Scientist: How does an antibody grip a site where acidic and basic side chains surround small hydrophobic patches? The target is a Pseudomonas DUF3509 domain-containing protein: MFTAIKDIYDAFPDHSVAVTPRPDGKWLLSMCRNDRLELTRAFDGEAVFCKRRMHALIRDVALEMASLARRSA

The starting Fv, numbered sequentially along each chain, is: VH: QVQLQESGPGLVKPSQTLSLTCSFSGFSLSTSGVGVGWIRQPSGKGLEWLAHIFWNDDKNYNPSLKSRLTISKDTSKNQVSLKITSVTAADTAVYFCAHIRKVFGNFEYWGQGTLVTVSS VL: DIQMTQSTSSLSASVGDRVTITCRASQSIDFYLNWYQQKPGKAVKLLIYYEAVLQSGVPSRFSGSGSGTDYTLTISSLQQEDFATYFCQQSDDDPFTFGQGTKLEIK

The two are predicted to dock like this:
């Protein structure tokens, strides 16, 4: 069986990544580094079984993290 | 802090086997999603992907060269090896090893390269 | 195999210029496109991965864009250290393939 969930853990090796289901059927992504929460994001669980949807999520997360880093000063 | 270094013979005669070793530090091939790949560049020319190996021993070879290539790893020594059989002058190039991430196939960190010349 | 074409092999520019380097794939590669910088005698450096994501430590004057078959690397204000050869690379399908390179030279 193919799943894409491991790709999000592998995409951010410098972070502690957590992916948790929610009661509403969505999933929550949490990104921590050095015990600091840097980002949370809800996403549709369909991405778990679709490589292209998961990679689109990862791209959006990477861009959002880069944008947040530029604003914090 | 990630470092990779290629070592090889410098000069190889036609028809012989070229053996290359990549020694690295700052990451481990026990880490999920991580691999090491080999790319070569003939003088004044472009880059050609040869092969890569991932932490789980999955291997990928350039199909145009696959019959001549063997990639292997030694995780405990932080080394990856590449062998190219039956070399010709067309195999003269600078050979790079590089850290690859599986998710997007990007070569994140590269060695300095080692020149291999195939000459009679 | 997916052929990657950088239509300009050499490009002259001055410090401060906005420079655009293009890369075309022979089929859609769905954002699986990486950009590299190479200077003589130096290790190759990843600049941009997955079409637009800036690698850590790369100056923000570098940016990537594109979709489908057409991708672009932009340097918004060229610096002295940016004179180098730039390669695109696709990772959508095996074998991974590189463009021929675009050499950026001082005008």
């Amino acid at each position: 069986m193919f799943t894409a969930i491991k790709d999000i853990y592998d995409a951010f090796p410098d972070h502690s990544v957590a992916v948790t289901p929610r009661p509403d059927g969505k999933w929550l992504l949490s990104m921590c580094r050095n015990d600091r929460l840097e980002l949370t994001r809800a996403f549709d669980g369909e991405a778990v079984f679709c490589k292209r949807r998961m990679h689109a999520l990862i791209r959006d997360v990477a861009l959002e993290m880069a944008s947040l880093a530029r604003r914090s000063a | 802090q990630v470092q990779l270094q290629e070592s090889g013979p410098g000069l190889v005669k036609p028809s012989q086997t070229l053996s290359l070793t990549c020694s690295f530090s700052g990451f481990s091939l026990s880490t999920s999603g991580v691999g090491v790949g080999w790319i070569r560049q003939p003088s004044g020319k472009g880059l050609e992907w040869l092969a890569h190996i991932f932490w789980n021993d999955d291997k990928n070879y350039n199909p145009s060269l696959k019959s001549r290539l063997t990639i292997s790893k030694d995780t405990s020594k932080n080394q990856v090896s590449l062998k190219i059989t039956s070399v010709t002058a067309a195999d003269t190039a600078v050979y790079f090893c590089a850290h690859i991430r599986k998710v997007f196939g990007n070569f994140e960190y590269w060695g300095q390269g080692t020149l291999v010349t195939v000459s009679s | 195999d997916i052929q990657m074409t950088q239509s300009t092999s050499s490009l002259s520019a001055s410090v401060g210029d906005r420079v655009t380097i293009t890369c075309r794939a022979s089929q859609s590669i769905d954002f699986y496109l990486n950009w590299y910088q190479q200077k003589p005698g130096k290790a190759v450096k990843l600049l941009i991965y997955y079409e637009a994501v800036l690698q850590s430590g790369v100056p923000s004057r570098f940016s990537g864009s594109g979709s489908g078959t057409d991708y672009t690397l932009t340097i918004s204000s060229l610096q002295q250290e940016d004179f180098a050869t730039y390669f695109c690379q696709q990772s959508d399908d095996d074998p991974f393939t590189f463009g021929q390179g675009t050499k950026l030279e001082i005008k």

Colleague: Every structure and binding outcome here is computed, not measured. Initially, the heavy chain meets the target around Asp10 and at His55 and Ile58, while the light chain follows the target helix from Arg52 to Leu63.

Scientist: Would you keep a mutant with heavy-chain leucine in place of Ile100 and aspartate in place of Glu108?

Colleague: Either way; predicted binding doesn't shift, so the template stays. Neither position steadily touches the target, though light-chain Asp92 loses its salt bridge to target Arg52.

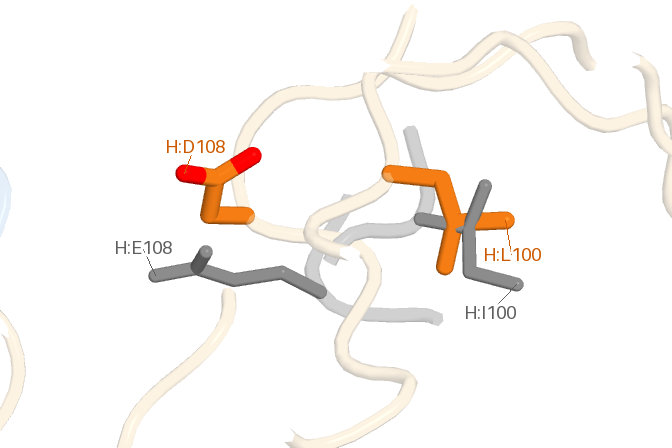
Heavy-chain Leu100 and Asp108, with old side chains gray, new ones orange and no target residue (otherwise blue) nearby. Only one of the repeated predictions is pictured each time, with dashes for its possible hydrogen bonds; some don't hold up in repeat predictions, and the text doesn't count them.

Scientist: Is weaker binding predicted with heavy-chain threonine in place of Ser30 and leucine in place of Ile100?

Colleague: No, comparable binding is expected. Again neither makes steady contact, and the same salt bridge goes.

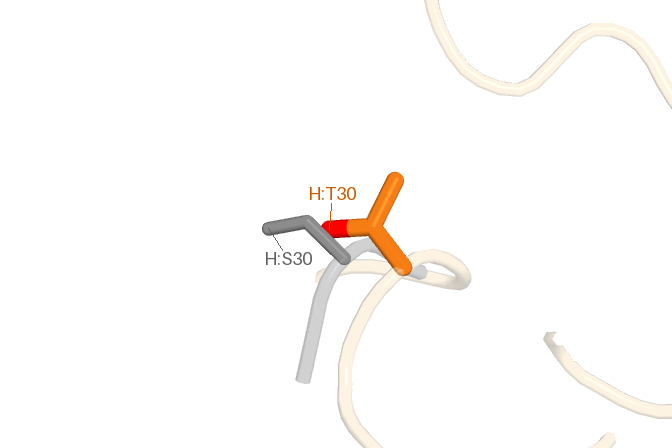
Heavy-chain threonine in place of Ser30, with no target residue nearby.

Scientist: With heavy-chain lysine in place of Gly105 and aspartate in place of Glu108, is modelled binding more or less avid?

Colleague: Far more avid, by prediction, and this becomes the template. Neither steadily touches the target, but light-chain Phe31 now rests against target His55, Ala56 and Arg59. The effect may be indirect, through loop shape, and neither replacement is isolated.

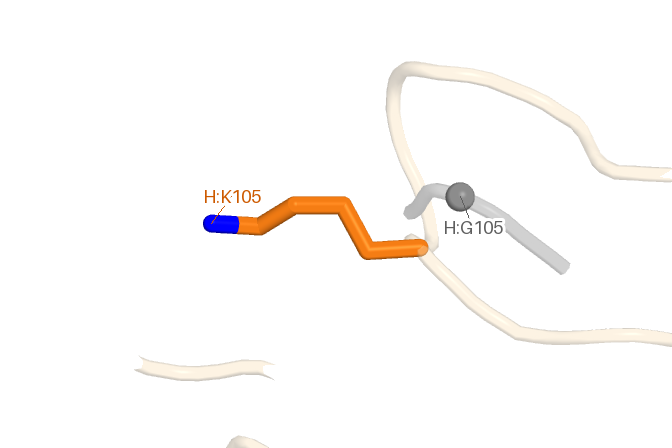
Heavy-chain lysine in place of Gly105, with no target residue nearby.

Scientist: Characterise glutamate in place of heavy-chain Ser32 with tyrosine in place of light-chain Glu51.

Colleague: Greatly impaired predicted binding. No reliable pose emerges, but the replacements may cost serine's hydrogen bond to target Lys6 and the light-chain salt bridge to target Arg59.

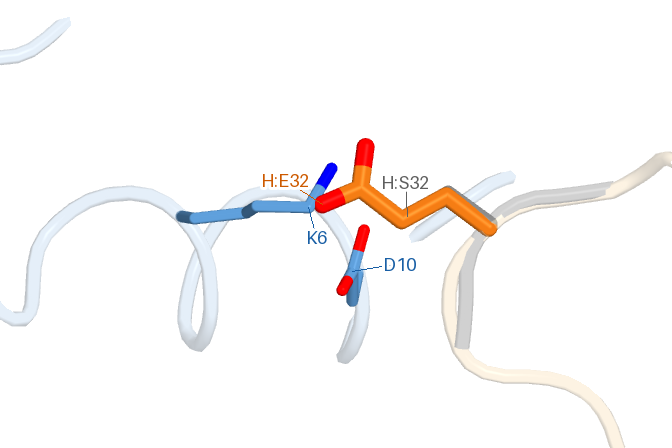
Heavy-chain Glu32 overlaid on the template's pose, near target Lys6 and Asp10.

Scientist: Claim: tyrosine in place of heavy-chain Phe104 with isoleucine in place of light-chain Val53 improves predicted binding. Agree?

Colleague: Disagree; it's predicted about equal. Tyrosine still covers target Ala11 and Ile58, adding a hydrogen bond to that alanine's backbone. Isoleucine keeps target Ala62 and Leu63 and reaches Arg59. Neither is carried forward.

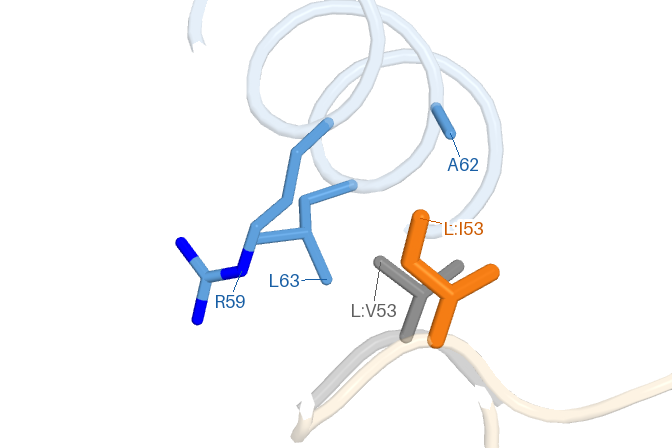
Light-chain Ile53 beside target Arg59, Ala62 and Leu63.

Scientist: Keep or drop tyrosine in place of heavy-chain Phe104 with histidine in place of light-chain Tyr50?

Colleague: Drop it; modelled binding suffers. The new tyrosine behaves as before, which casts suspicion on histidine. Its smaller, more polar ring stays against target Arg59 but leaves Ile58.

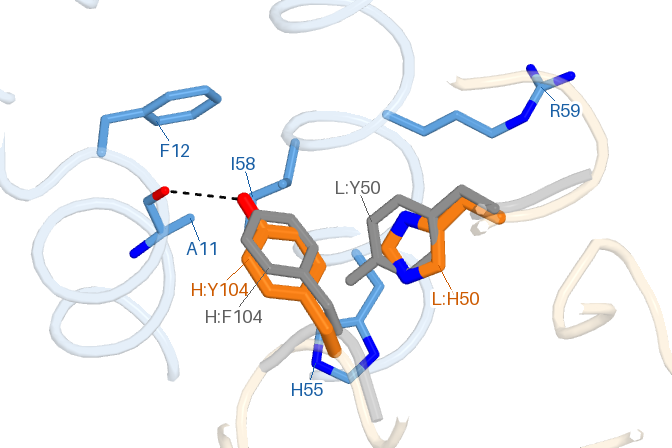
Light-chain His50 and heavy-chain Tyr104 near target Ala11, Ile58 and Arg59.

Scientist: Is isoleucine in place of heavy-chain Arg101 with tryptophan in place of light-chain Val53 expected to weaken binding?

Colleague: Yes, much weaker binding is predicted. The pose is uncertain. Arginine's hydrogen bond to the target's Ala11 backbone is presumably lost, and tryptophan may crowd target Ala62 and Leu63.

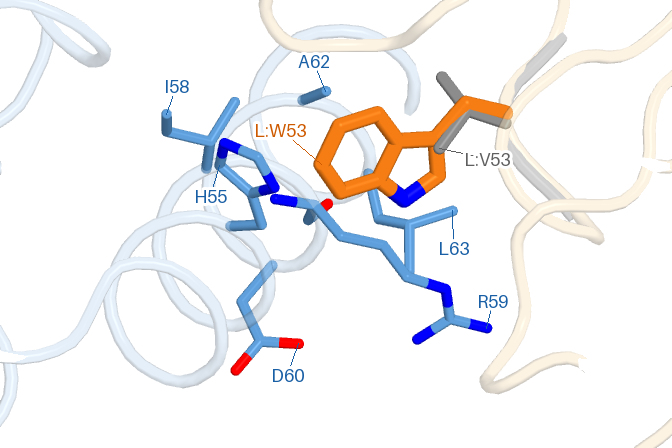
Light-chain Trp53 overlaid on the template's pose, near target Arg59, Ala62 and Leu63.

Scientist: Is computed binding more or less avid with lysine in place of heavy-chain Val103 and isoleucine in place of light-chain Val53?

Colleague: Far less, the prediction suggests, with no trustworthy pose. Isoleucine is tolerated in an earlier mutant, so the likelier problem is a long, charged lysine where valine nestles against target Asp7 and Ala11.

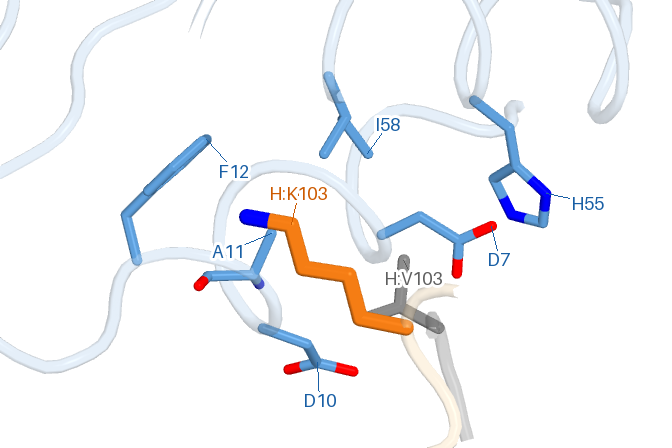
Heavy-chain Lys103 overlaid on the template's pose, near target Asp7, Asp10 and Ala11.

Scientist: Characterise light-chain phenylalanine in place of Tyr32 with alanine in place of Tyr50.

Colleague: Severely impaired predicted binding. Lacking the hydroxyl, phenylalanine loses the hydrogen bond to target His55. Alanine keeps a backbone hydrogen bond to target Arg59 but gives up the ring's packing against Ile58 and Arg59. New heavy-chain contacts don't compensate.

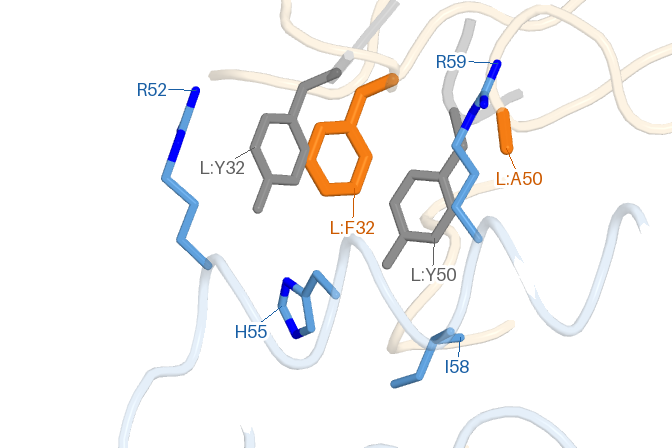
Light-chain Ala50 and Phe32 near target Arg52, His55, Ile58 and Arg59.

Scientist: Claim: light-chain serine in place of Phe31 with isoleucine in place of Val53 improves modelled binding. Agree?

Colleague: Disagree; it's predicted far worse. Isoleucine keeps valine's contacts, but serine abandons target His55, Ala56 and Arg59, and hydrogen bonds from heavy-chain Arg101 and light-chain Tyr32 vanish. The ring probably helps seat the antibody.

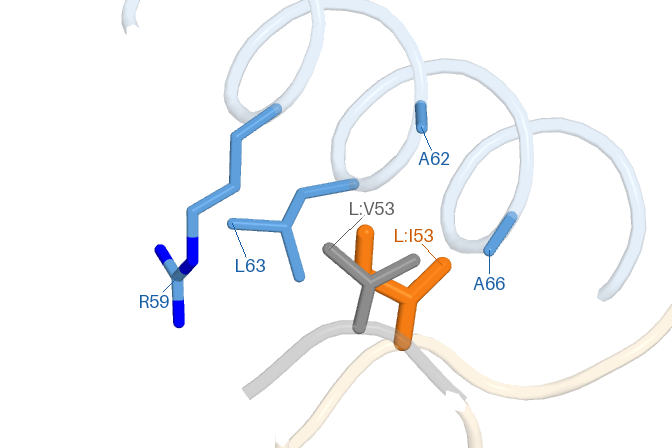
Light-chain Ile53 beside target Arg59, Ala62, Leu63 and Ala66.

Scientist: Keep or drop asparagine in place of heavy-chain Phe104 with serine in place of light-chain Asp93?

Colleague: Either way; computed binding holds level. Asparagine leaves target Ile58 and only grazes Ala11, while the light-chain position makes no steady contact. The contacts don't explain why losing this ring costs so little.

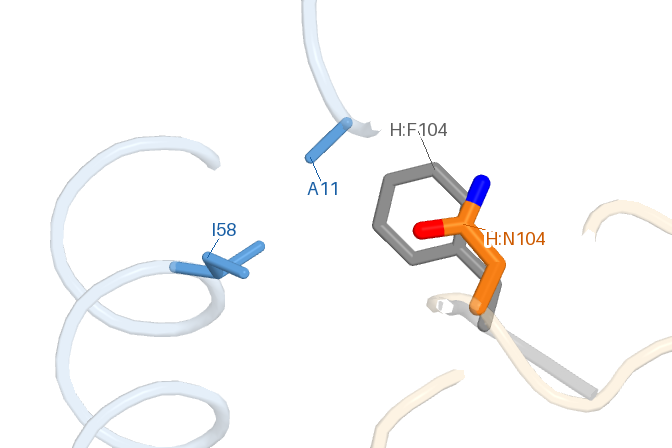
Heavy-chain Asn104 near target Ala11 and Ile58.

Scientist: Is weaker binding predicted with methionine in place of heavy-chain Ser32 and isoleucine in place of light-chain Val53?

Colleague: Yes, far weaker binding is expected. Methionine touches target Lys6 without serine's hydrogen bond, isoleucine trades target Leu63 for Arg59, and light-chain Phe31 slips off target His55 and Ala56. The lysine may need a polar partner.

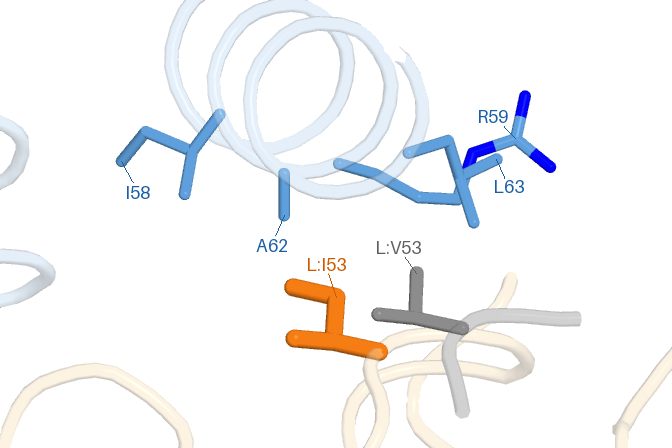
Light-chain Ile53 near target Ile58, Arg59, Ala62 and Leu63.

Scientist: Is predicted binding more or less avid with heavy-chain aspartate in place of Asn56 and asparagine in place of Asp58?

Colleague: Apparently neither; modelled binding looks unchanged. The charge moves between positions with no lasting target contact.

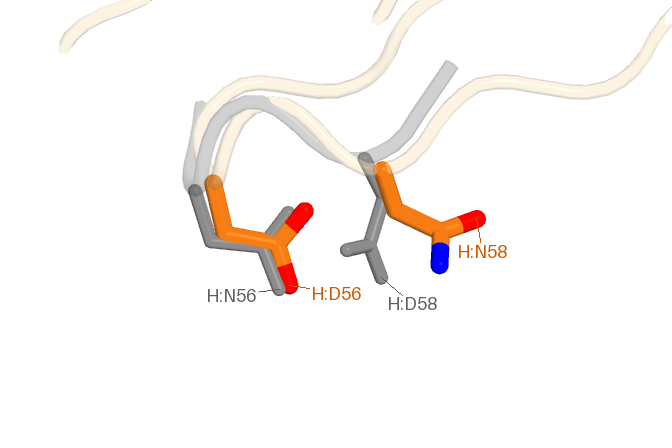
Heavy-chain Asp56 and Asn58, with no target residue nearby.

Scientist: Characterise light-chain serine in place of Asp30 with tyrosine in place of Val53.

Colleague: Sharply impaired predicted binding, without a dependable pose. The aspartate only brushes target Arg52, though its charge could matter. Like tryptophan, tyrosine may be too bulky beside target Ala62 and Leu63.

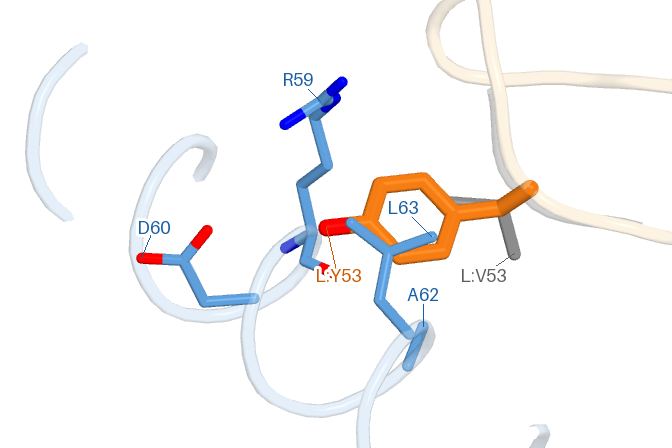
Light-chain Tyr53 overlaid on the template's pose, near target Arg59, Ala62 and Leu63.

Scientist: Claim: lysine in place of heavy-chain Phe104 with histidine in place of light-chain Tyr50 improves computed binding. Agree?

Colleague: Disagree; predicted binding is much worse, and the pose unresolved. Histidine is already suspect, and lysine would bring charge to the nonpolar surface of target Ala11 and Ile58.

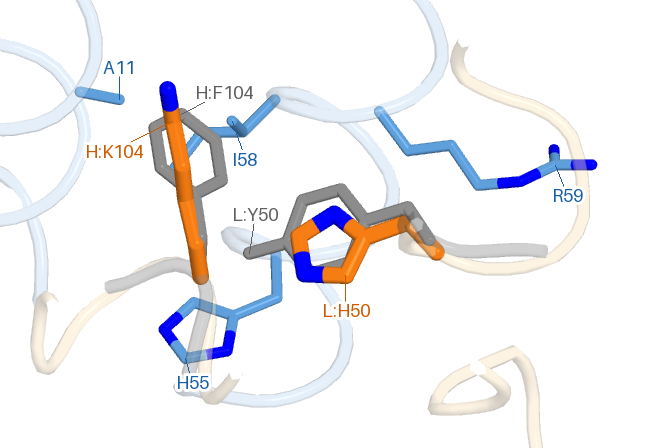
Light-chain His50 and heavy-chain Lys104 with target Ala11, Ile58 and Arg59.

Scientist: Keep or drop heavy-chain serine in place of Gly33 with threonine in place of Val103?

Colleague: Either way; predicted binding barely moves, so the template stands. Serine hydrogen-bonds to target Asp10, which glycine only skims. Threonine, shaped like valine, keeps target Ala11 and bonds to Asp7's backbone. These bonds may merely repay the cost of shedding water.

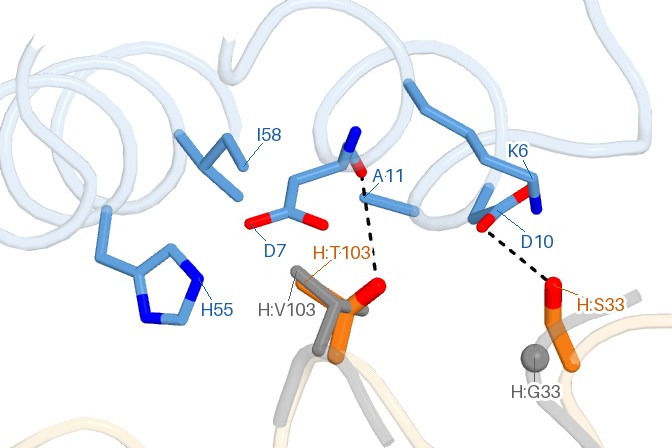
Heavy-chain Thr103 and Ser33 near target Asp7, Asp10 and Ala11.

Scientist: Is weaker binding predicted with light-chain phenylalanine in place of Tyr50 and serine in place of Pro95?

Colleague: No, better binding is expected, and this becomes the template. Phenylalanine keeps the packing and backbone hydrogen bond with target Arg59 and leans on His55 instead of Ile58. Position 95 makes no steady contact but could alter its loop, so either replacement may contribute.

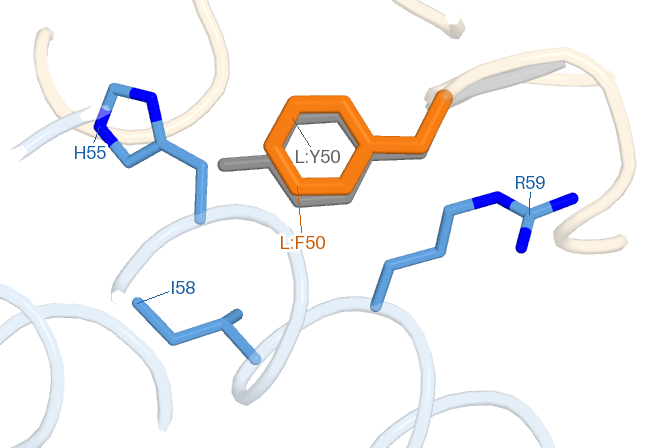
Light-chain Phe50 beside target His55, Ile58 and Arg59.

Scientist: Is modelled binding more or less avid with aspartate in place of heavy-chain Ser32 and tryptophan in place of light-chain Asp92?

Colleague: Neither; computed binding looks unchanged. A salt bridge replaces the hydrogen bond to target Lys6, while packing replaces the salt bridge to target Arg52. The two may offset each other.

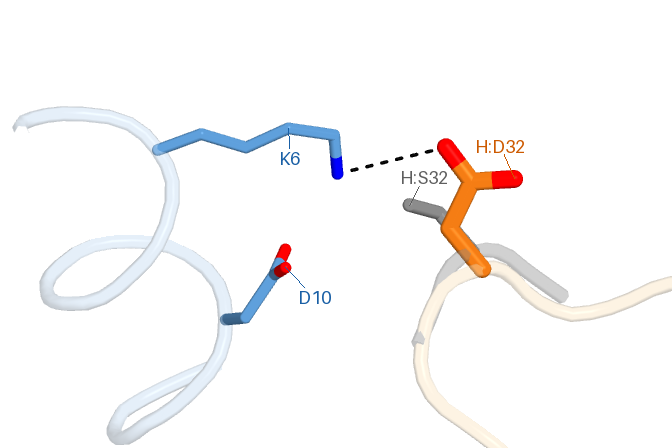
Heavy-chain Asp32 near target Lys6 and Asp10.

Scientist: Which design comes out best?

Colleague: The one carrying heavy-chain Lys105 and Asp108 with light-chain Phe50 and Ser95, predicted to bind far better than the start: VH: QVQLQESGPGLVKPSQTLSLTCSFSGFSLSTSGVGVGWIRQPSGKGLEWLAHIFWNDDKNYNPSLKSRLTISKDTSKNQVSLKITSVTAADTAVYFCAHIRKVFKNFDYWGQGTLVTVSS VL: DIQMTQSTSSLSASVGDRVTITCRASQSIDFYLNWYQQKPGKAVKLLIYFEAVLQSGVPSRFSGSGSGTDYTLTISSLQQEDFATYFCQQSDDDSFTFGQGTKLEIK

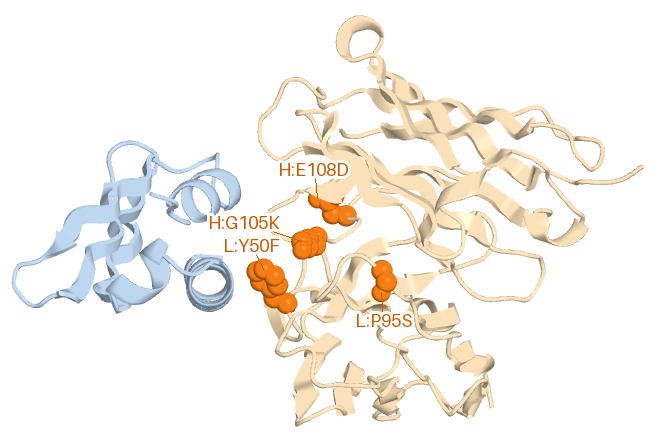
The final complex, target pale blue and binder pale orange, with replaced side chains as orange spheres.

Scientist: What does this target want from a binder?

Colleague: The predictions favor light-chain aromatics along target His55 and Arg59: Phe31, a hydrogen-bonding Tyr32, and a six-membered ring at 50. Light-chain Glu51 and Asp92 pair with target Arg59 and Arg52, and valine or isoleucine suits light-chain 53. In the heavy chain, they favor a short polar residue at 32, Arg101 reaching the target backbone, and a compact branched residue at 103, while 104 tolerates several uncharged side chains. Loop positions outside the interface can matter too.

Because the replacements come in pairs, individual preferences are inferences. Still, the predictions argue against lysine at heavy-chain 103 or 104, long side chains at heavy-chain 32, large rings at light-chain 53, and shrinking light-chain 31 or 50.